Interviewer: The target is large ribosomal subunit protein uL23 from unclassified Gammaproteobacteria: MRKEKLYKVLLEPHVSEKANKSMVNERQYAFKVDKNANKSDVKTAVEKMFNVNVKSVNICNFKGGNLTRQGKAVGKRASWKKAYIILTSGQEINLA

The starting antibody Fv, numbered sequentially along each chain, is: VH: QVQLQQSGDDLVKPGASVKLSCKASGYTFKNYFMDWIKQRPGQGLEWIGRIMPKSSFDYYNEIFKGKATLTVDISSSTAYIQLSSLSSEDSAVYFCARFKFLTLSMDYWGQGTSVTVSS VL: DIQMTQSPASLSASVGETVTITCRTSGDIDDKLAWYQQKQGKSPQLLVYNANILADGVPSRFSGSGSVTQYTLKISSLQPEDFGNYYCQHTEGLEGTFGGGTKVEIK

Structure prediction before any mutation:
Amino acid sequence: MRKEKLYKVLLEPHVSEKANKSMVNERQYAFKVDKNANKSDVKTAVEKMFNVNVKSVNICNFKGGNLTRQGKAVGKRASWKKAYIILTSGQEINLA
Amino acid sequence: QVQLQQSGDDLVKPGASVKLSCKASGYTFKNYFMDWIKQRPGQGLEWIGRIMPKSSFDYYNEIFKGKATLTVDISSSTAYIQLSSLSSEDSAVYFCARFKFLTLSMDYWGQGTSVTVSS
Amino acid sequence: DIQMTQSPASLSASVGETVTITCRTSGDIDDKLAWYQQKQGKSPQLLVYNANILADGVPSRFSGSGSVTQYTLKISSLQPEDFGNYYCQHTEGLEGTFGGGTKVEIK
């Protein structure tokens, strides 16, 4: 995969407050990823960008839609993908 | 305390190359992206690109491809930018900045290095 | 590619006034927008990240707001040390594109 494609795959870290409580598996990470990325793209991007080995990737799709506040439309949200990544034993990514 | 110490200012001739350095201290150098930013006199900020020291993965703003090359030396905690085929448009202050992936922002900046390309 | 439009290009204000700087994007950037302050002859300093989170040590008179494609930096009760240049930066997708800047001058 070319470097330009790798850059476009990982859009941002995607952490919830629950994941930040440090009770979860330290080898498990989530990212917002490009809507056209597949598991192989995500695995390659993470491994090349952070110099780690990925054990598994799971992808969830989220449909976009209109944003509303108190019943009033305030904008439009694009569709996006979330990738859940588990690293091989003894590996970690410093997201700091 | 996090510090980014950049190399001294340079006066260079057109057509030459220059290599600028940014020495990091106070944090684990290999774990954070390092970004480079250009600012021409009286102008705004232009993002050049970034490098992840742990992997040497580098990525560039399209307009700087072929102009800038980013490298690192982990053993000395130093990031480098090489600028090639210098012209008057390359006269600028060049900043290094630590990019923090969790916040997607540049939280510490070097003092800048001024490059002047003689006419 | 996401285009950034920062406005105004410059403004003049008195100490104690409230000023507002706007950054518009050509597409949704999921609130991944940072604000920086650069005083004359100095390096930029981070003010705000993720559209509305103040960086450590930044006075509470600074605030960021907005969503989707329009973002705002507000400086309440402007102080003498707040004069200088301000830049927004779109950062989604490991992007680093800066807005054109806003110069804040003493009236």
């Amino acid at each position: 995969m070319r470097k330009e494609k790798l850059y476009k795959v990982l859009l941002e870290p995607h952490v919830s407050e629950k994941a930040n409580k440090s009770m979860v598996n330290e080898r498990q990470y989530a990212f917002k990823v490009d809507k056209n990325a597949n598991k192989s793209d995500v695995k390659t991007a993470v491994e090349k960008m952070f110099n780690v080995n990925v054990k598994s990737v799971n992808i969830c799709n989220f449909k976009g839609g209109n944003l509303t506040r108190q019943g009033k439309a305030v904008g439009k949200r694009a569709s996006w993908k979330k990738a859940y990544i588990i690293l091989t034993s003894g590996q970690e990514i410093n997201l700091a | 305390q996090v510090q980014l110490q950049q190399s001294g200012d340079d006066l260079v001739k057109p057509g030459a190359s220059v290599k600028l350095s940014c020495k990091a201290s106070g944090y684990t150098f290999k774990n954070y992206f390092m970004d480079w930013i250009k600012q021409r006199p009286g102008q705004g900020l232009e993002w050049i690109g970034r490098i992840m020291p742990k992997s040497s993965f580098d990525y560039y703003n399209e307009i700087f491809k072929g102009k800038a090359t980013l490298t690192v030396d982990i053993s000395s905690s130093t990031a480098y930018i090489q600028l090639s085929s210098l012209s008057s448009e390359d006269s600028a202050v060049y900043f290094c900045a630590r990019f923090k992936f969790l916040t997607l922002s540049m939280d510490y900046w070097g003092q800048g290095t001024s490059v002047t390309v003689s006419s | 590619d996401i285009q950034m439009t920062q406005s105004p290009a410059s403004l003049s204000a008195s100490v104690g006034e409230t000023v507002t700087i706007t950054c518009r994007t050509s597409g949704d950037i999921d609130d991944k927008l940072a604000w920086y302050q650069q005083k004359q002859g100095k390096s930029p300093q981070l003010l705000v990240y993720n559209a509305n989170i103040l960086a450590d040590g930044v006075p509470s008179r600074f605030s960021g707001s907005g969503s989707v494609t329009q973002y705002t930096l507000k400086i309440s009760s402007l102080q003498p040390e707040d004069f200088g240049n301000y830049y927004c930066q779109h950062t989604e997708g490991l992007e680093g594109t800066f807005g054109g800047g806003t110069k804040v001058e003493i009236k």

Designer: Every structure and binding effect here is a computer prediction rather than a measurement.

Interviewer: What happens with heavy-chain F33L and F57I?

Designer: Predicted binding is far weaker. Heavy-chain F33 rests on target M49, and heavy-chain F57 on target K3, L6, Y7 and M49. With both rings replaced, the model cannot place the antibody reliably. Smaller side chains may cover this patch poorly, though either mutation could be responsible.

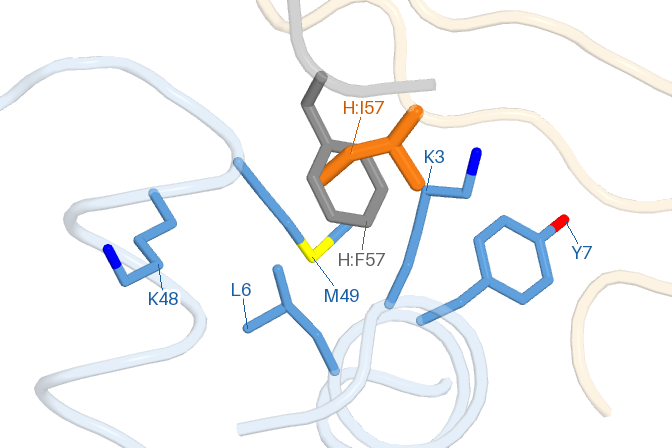
Heavy-chain F57I near target Y7 and M49, with the old side chain gray, the new one orange and target residues blue. In every panel, a dashed line is a polar contact in that particular model; the description keeps to bonds found in a majority of the models.

Interviewer: And heavy-chain F57Y with F101W?

Designer: The pair is predicted to be tolerated, without gain. Tyrosine adds hydrogen bonds to the backbone of target K3, L6 and Y7. Tryptophan keeps the CDR-H3 contacts with target E12, P13, F31, F50 and L95 and reaches L10, but light-chain L94 loses target M49. The starting sequence remains the working design.

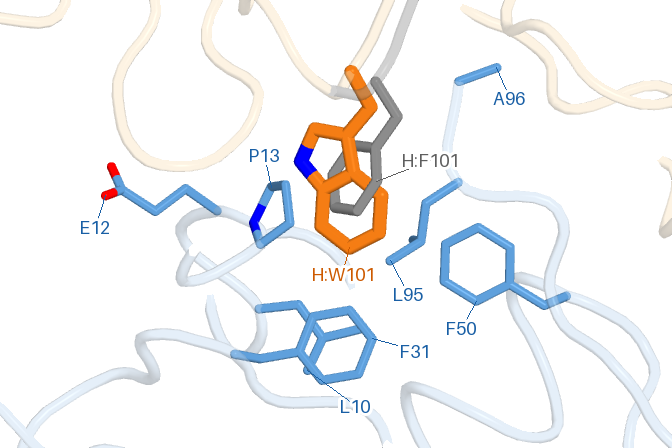
Heavy-chain F101W among target L10, P13, F31 and F50.

Interviewer: What about heavy-chain F33D and F57P?

Designer: This variant scores far below the working design and has no dependable pose. Both rings on target M49 are gone again. Aspartate plausibly suits that greasy neighbor poorly, and proline could distort CDR-H2.

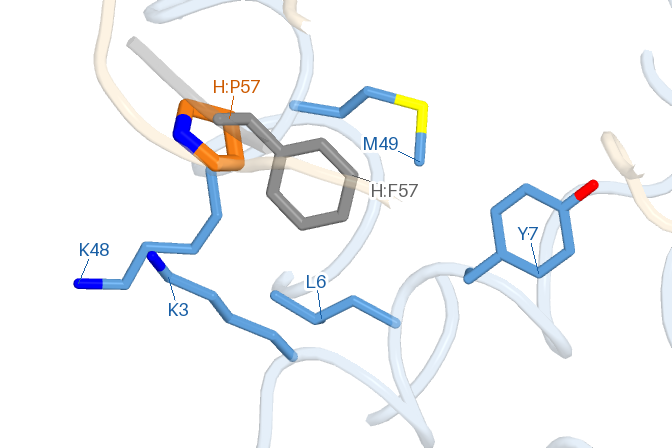
Heavy-chain F57P, laid onto the earlier pose, near target Y7 and M49.

Interviewer: How does heavy-chain L104Y fare?

Designer: It is predicted to diminish binding. Leucine lies against target E12 and P13, whereas tyrosine hydrogen-bonds to the P13 backbone but leaves E12. Heavy-chain F101 also loses target F31, and light-chain G93 its backbone bond to target L11, so the larger ring may unsettle its neighbors.

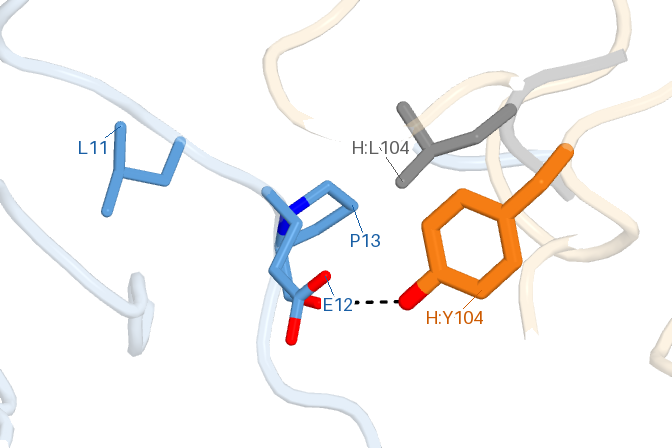
Heavy-chain L104Y beside target L11, E12 and P13.

Interviewer: Take heavy-chain K54Q with light-chain E95S.

Designer: Predicted binding is essentially unchanged. Both original residues only graze the target. Glutamine packs against target F50 and bonds to its backbone, while serine finds no lasting partner. Neither is kept.

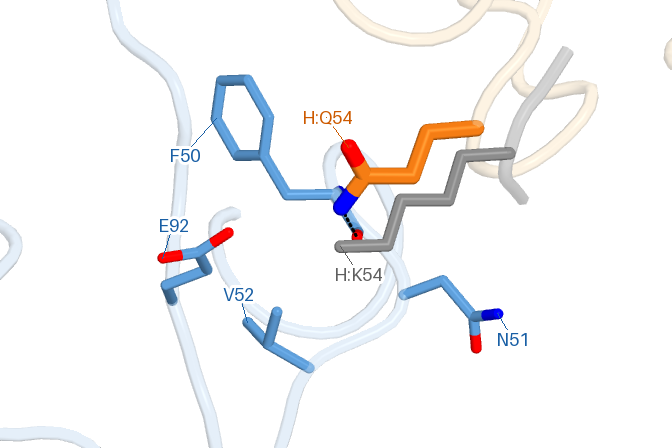
Heavy-chain K54Q near target F50 and N51.

Interviewer: And heavy-chain Y59M?

Designer: By the model, it is less likely to bind. The tyrosine sits against target Y7, which methionine hardly reaches, and light-chain G93 loses its bond to target L11. A broad ring seems to support this edge better than a flexible chain.

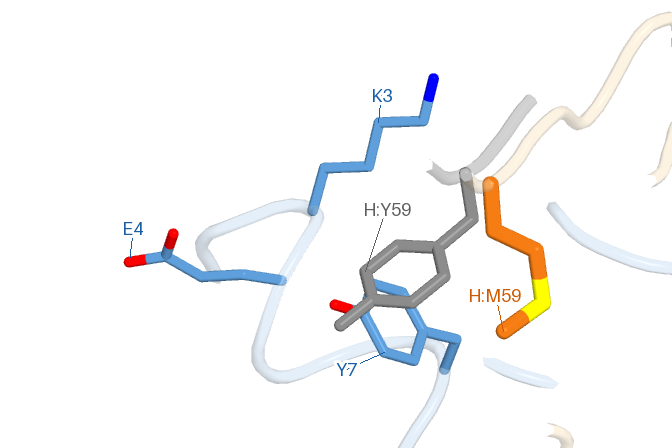
Heavy-chain Y59M near target K3, E4 and Y7.

Interviewer: What does heavy-chain S55Q do?

Designer: It is predicted to be very damaging. This CDR-H2 serine hydrogen-bonds to the backbone of target M49 and nestles against N51. Glutamine gives no trustworthy pose, perhaps because it is too long to make that close bond.

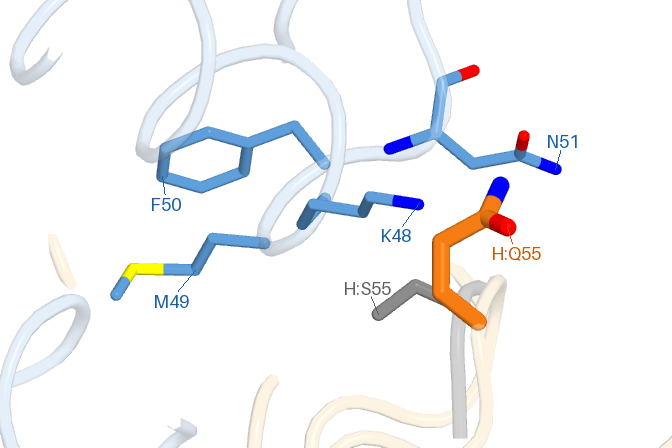
Heavy-chain S55Q, laid onto the earlier pose, by target M49 and N51.

Interviewer: What about light-chain L94I?

Designer: It scores level with the working design and is not kept. Isoleucine still touches target Y7, but gives up the backbone hydrogen bond to it and the contact with target M49. Those interactions appear dispensable here.

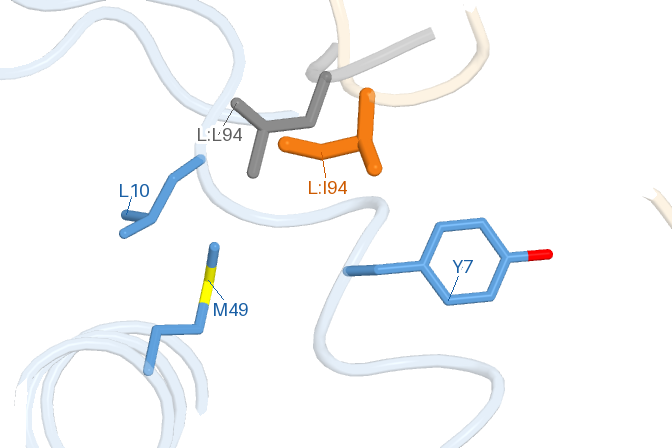
Light-chain L94I near target Y7, L10 and M49.

Interviewer: And heavy-chain D58W with L102Y?

Designer: Predicted binding is much weaker, with no reliable pose. Heavy-chain D58 forms a salt bridge with target K3, while heavy-chain L102 lies on target L95 and A96 and bonds backbone to backbone with L95. Lost charge or added bulk could explain it.

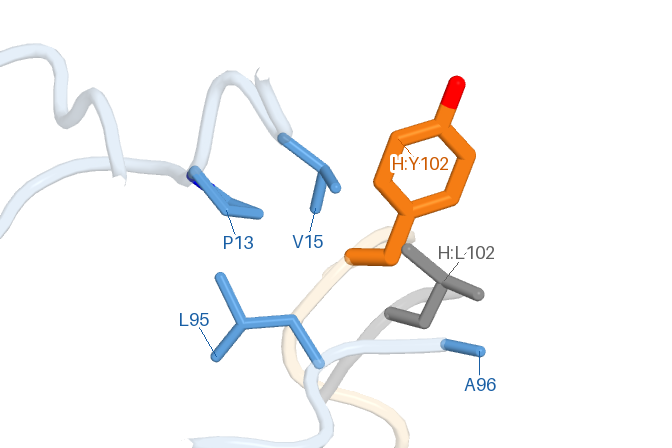
Heavy-chain L102Y near target V15, L95 and A96.

Interviewer: How about heavy-chain S55F with light-chain L94F?

Designer: Together they are predicted to diminish binding sharply, and the pose becomes uncertain. Phenylalanine cannot supply the serine's hydrogen bond to target M49, echoing the glutamine result. The light-chain ring might also crowd target Y7 and M49.

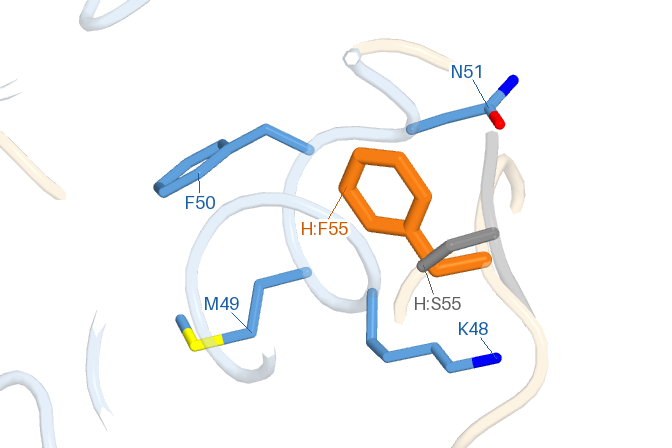
Heavy-chain S55F by target M49, F50 and N51.

Interviewer: What comes of heavy-chain F101V with light-chain G93I?

Designer: They are predicted to boost binding, and this variant becomes the working design. Valine retains only target P13 and L95. Isoleucine keeps glycine's backbone bond to target L11 and adds packing against L10, L11, E12, F31 and M49, so CDR-L3 seems to take over ground vacated by CDR-H3. Light-chain E92 now touches target L11 and escapes the like charge of target E12. Light-chain E95 gains a salt bridge to target K8, while heavy-chain D58 loses its own to target K3. The credit belongs to the pair.

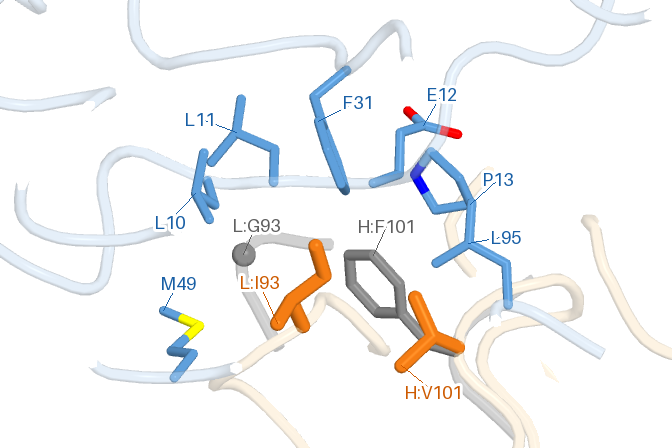
Light-chain G93I and heavy-chain F101V near target L11, P13 and F31, with the old binder laid onto the new pose.

Interviewer: And light-chain I93T?

Designer: It scores far below the new working design. Threonine merely brushes target Y7 and L11, losing the isoleucine's packing and backbone bond, and light-chain E95 parts from target K8. This largely hydrophobic site apparently needs more than a small polar residue.

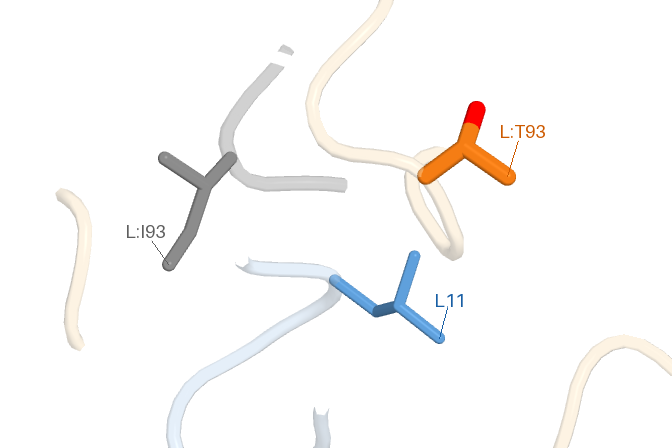
Light-chain I93T by target L11, with the old binder laid onto the new pose.

Interviewer: What about light-chain E92P?

Designer: Predicted binding is weaker. Glutamate leans on target L11, which proline scarcely meets. The salt bridges from light-chain K32 to target E12 and from light-chain E95 to target K8 also vanish. Proline's rigid backbone may shift CDR-L3.

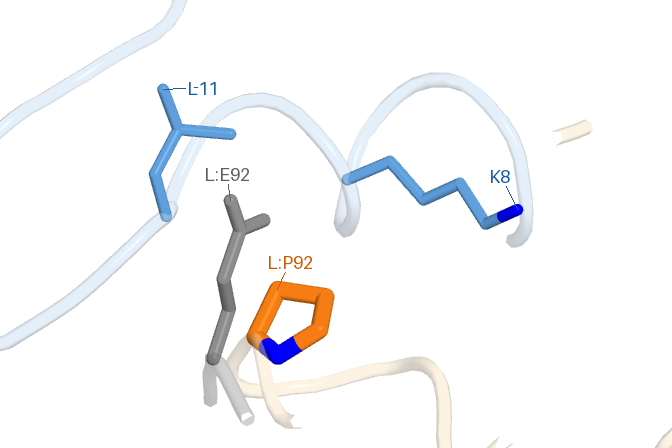
Light-chain E92P near target K8 and L11.

Interviewer: Take heavy-chain Y32I with light-chain D30N.

Designer: These are predicted to be tolerated, with no advantage, so neither is kept. Isoleucine largely lets go of target A96. Asparagine gives up the salt bridge to target K32 but also removes a repulsion with target E12, effects that may cancel.

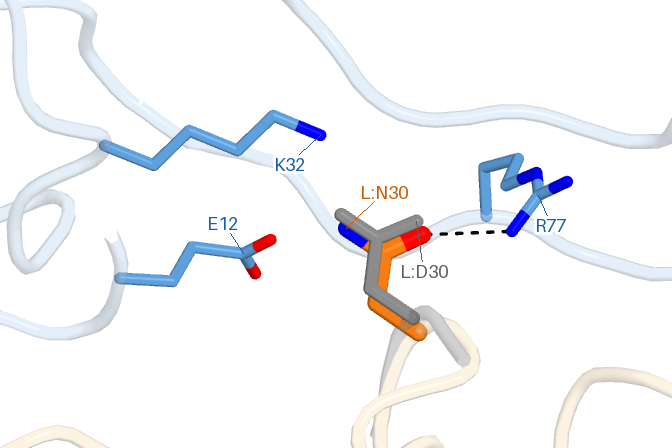
Light-chain D30N near target E12, K32 and R77.

Interviewer: And light-chain E95M?

Designer: This variant is less likely to bind, by the model. Methionine loses the salt bridge to target K8 and makes no stable contact, and light-chain E92 slips off target L11. Serine was tolerated here in a pair, but before that bridge existed, so the charge's value probably depends on context.

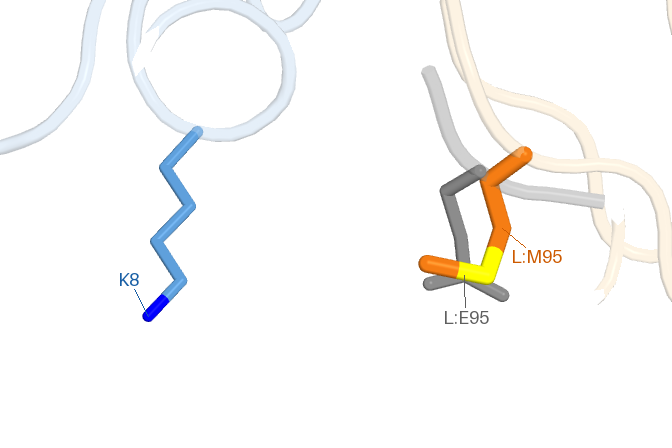
Light-chain E95M near target K8.

Interviewer: How do heavy-chain S55G and Y59L fare?

Designer: They are predicted to be severely damaging, leaving no convincing pose. Glycine lacks the hydroxyl that bonds to target M49, and leucine replaces a ring now resting on target E4 and K8. Both positions are sensitive alone, so either may contribute.

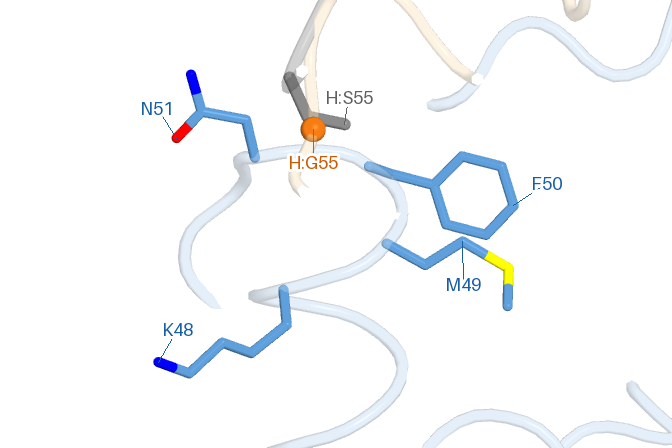
Heavy-chain S55G by target M49 and N51.

Interviewer: What does light-chain E92Q do?

Designer: It is predicted to be advantageous and joins the working design. Glutamine packs against target L11 as glutamate does, and light-chain K32 loses its salt bridge to target E12, so the contacts do not explain the gain. Shedding a charge beside a leucine while keeping the side chain's shape may help.

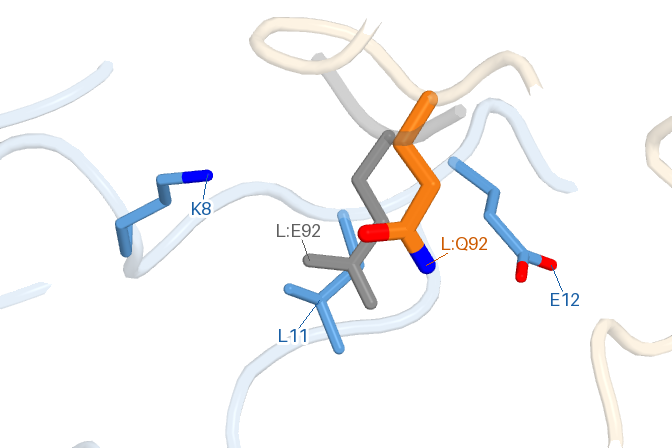
Light-chain E92Q near target K8, L11 and E12.

Interviewer: Which design comes out best?

Designer: The one carrying heavy-chain F101V and light-chain G93I and E92Q. Its predicted binding is stronger than the start's, with moderate confidence in the interface: VH: QVQLQQSGDDLVKPGASVKLSCKASGYTFKNYFMDWIKQRPGQGLEWIGRIMPKSSFDYYNEIFKGKATLTVDISSSTAYIQLSSLSSEDSAVYFCARFKVLTLSMDYWGQGTSVTVSS VL: DIQMTQSPASLSASVGETVTITCRTSGDIDDKLAWYQQKQGKSPQLLVYNANILADGVPSRFSGSGSVTQYTLKISSLQPEDFGNYYCQHTQILEGTFGGGTKVEIK

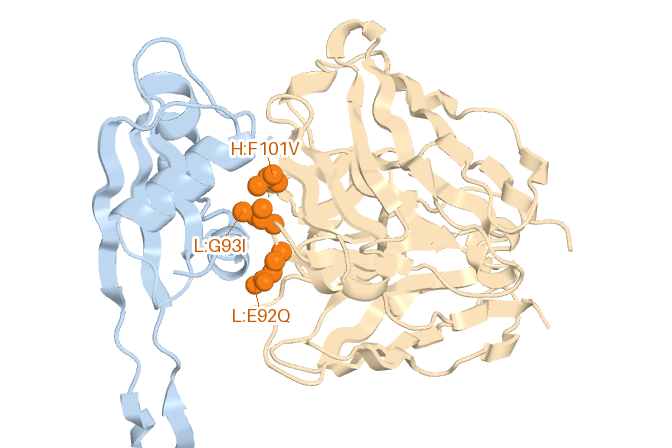
The final complex, with the target pale blue, the binder pale orange and the changed side chains as orange spheres.

Interviewer: So what does this target want from a binder?

Designer: The predictions favor hydrophobic packing secured by hydrogen bonds to the target's backbone. Light-chain 93 suits isoleucine against target L10, L11, F31 and M49, paired with a compact valine at heavy-chain 101. Light-chain 92 favors neutral glutamine, and light-chain 95 glutamate when target K8 is within reach. Heavy-chain 55 favors serine for the backbone of target M49, heavy-chain 59 tyrosine, and heavy-chain 104 leucine against target E12 and P13. Aromatic rings at heavy-chain 33 and 57 and leucine at 102 look worth keeping, though that evidence comes from paired mutations.

The predictions disfavor bulk at heavy-chain 55 or 104, a small polar residue at light-chain 93, proline at light-chain 92, and removing both heavy-chain rings from target M49. An extra hydrogen bond alone is no promise of stronger predicted binding, particularly when neighboring contacts are lost.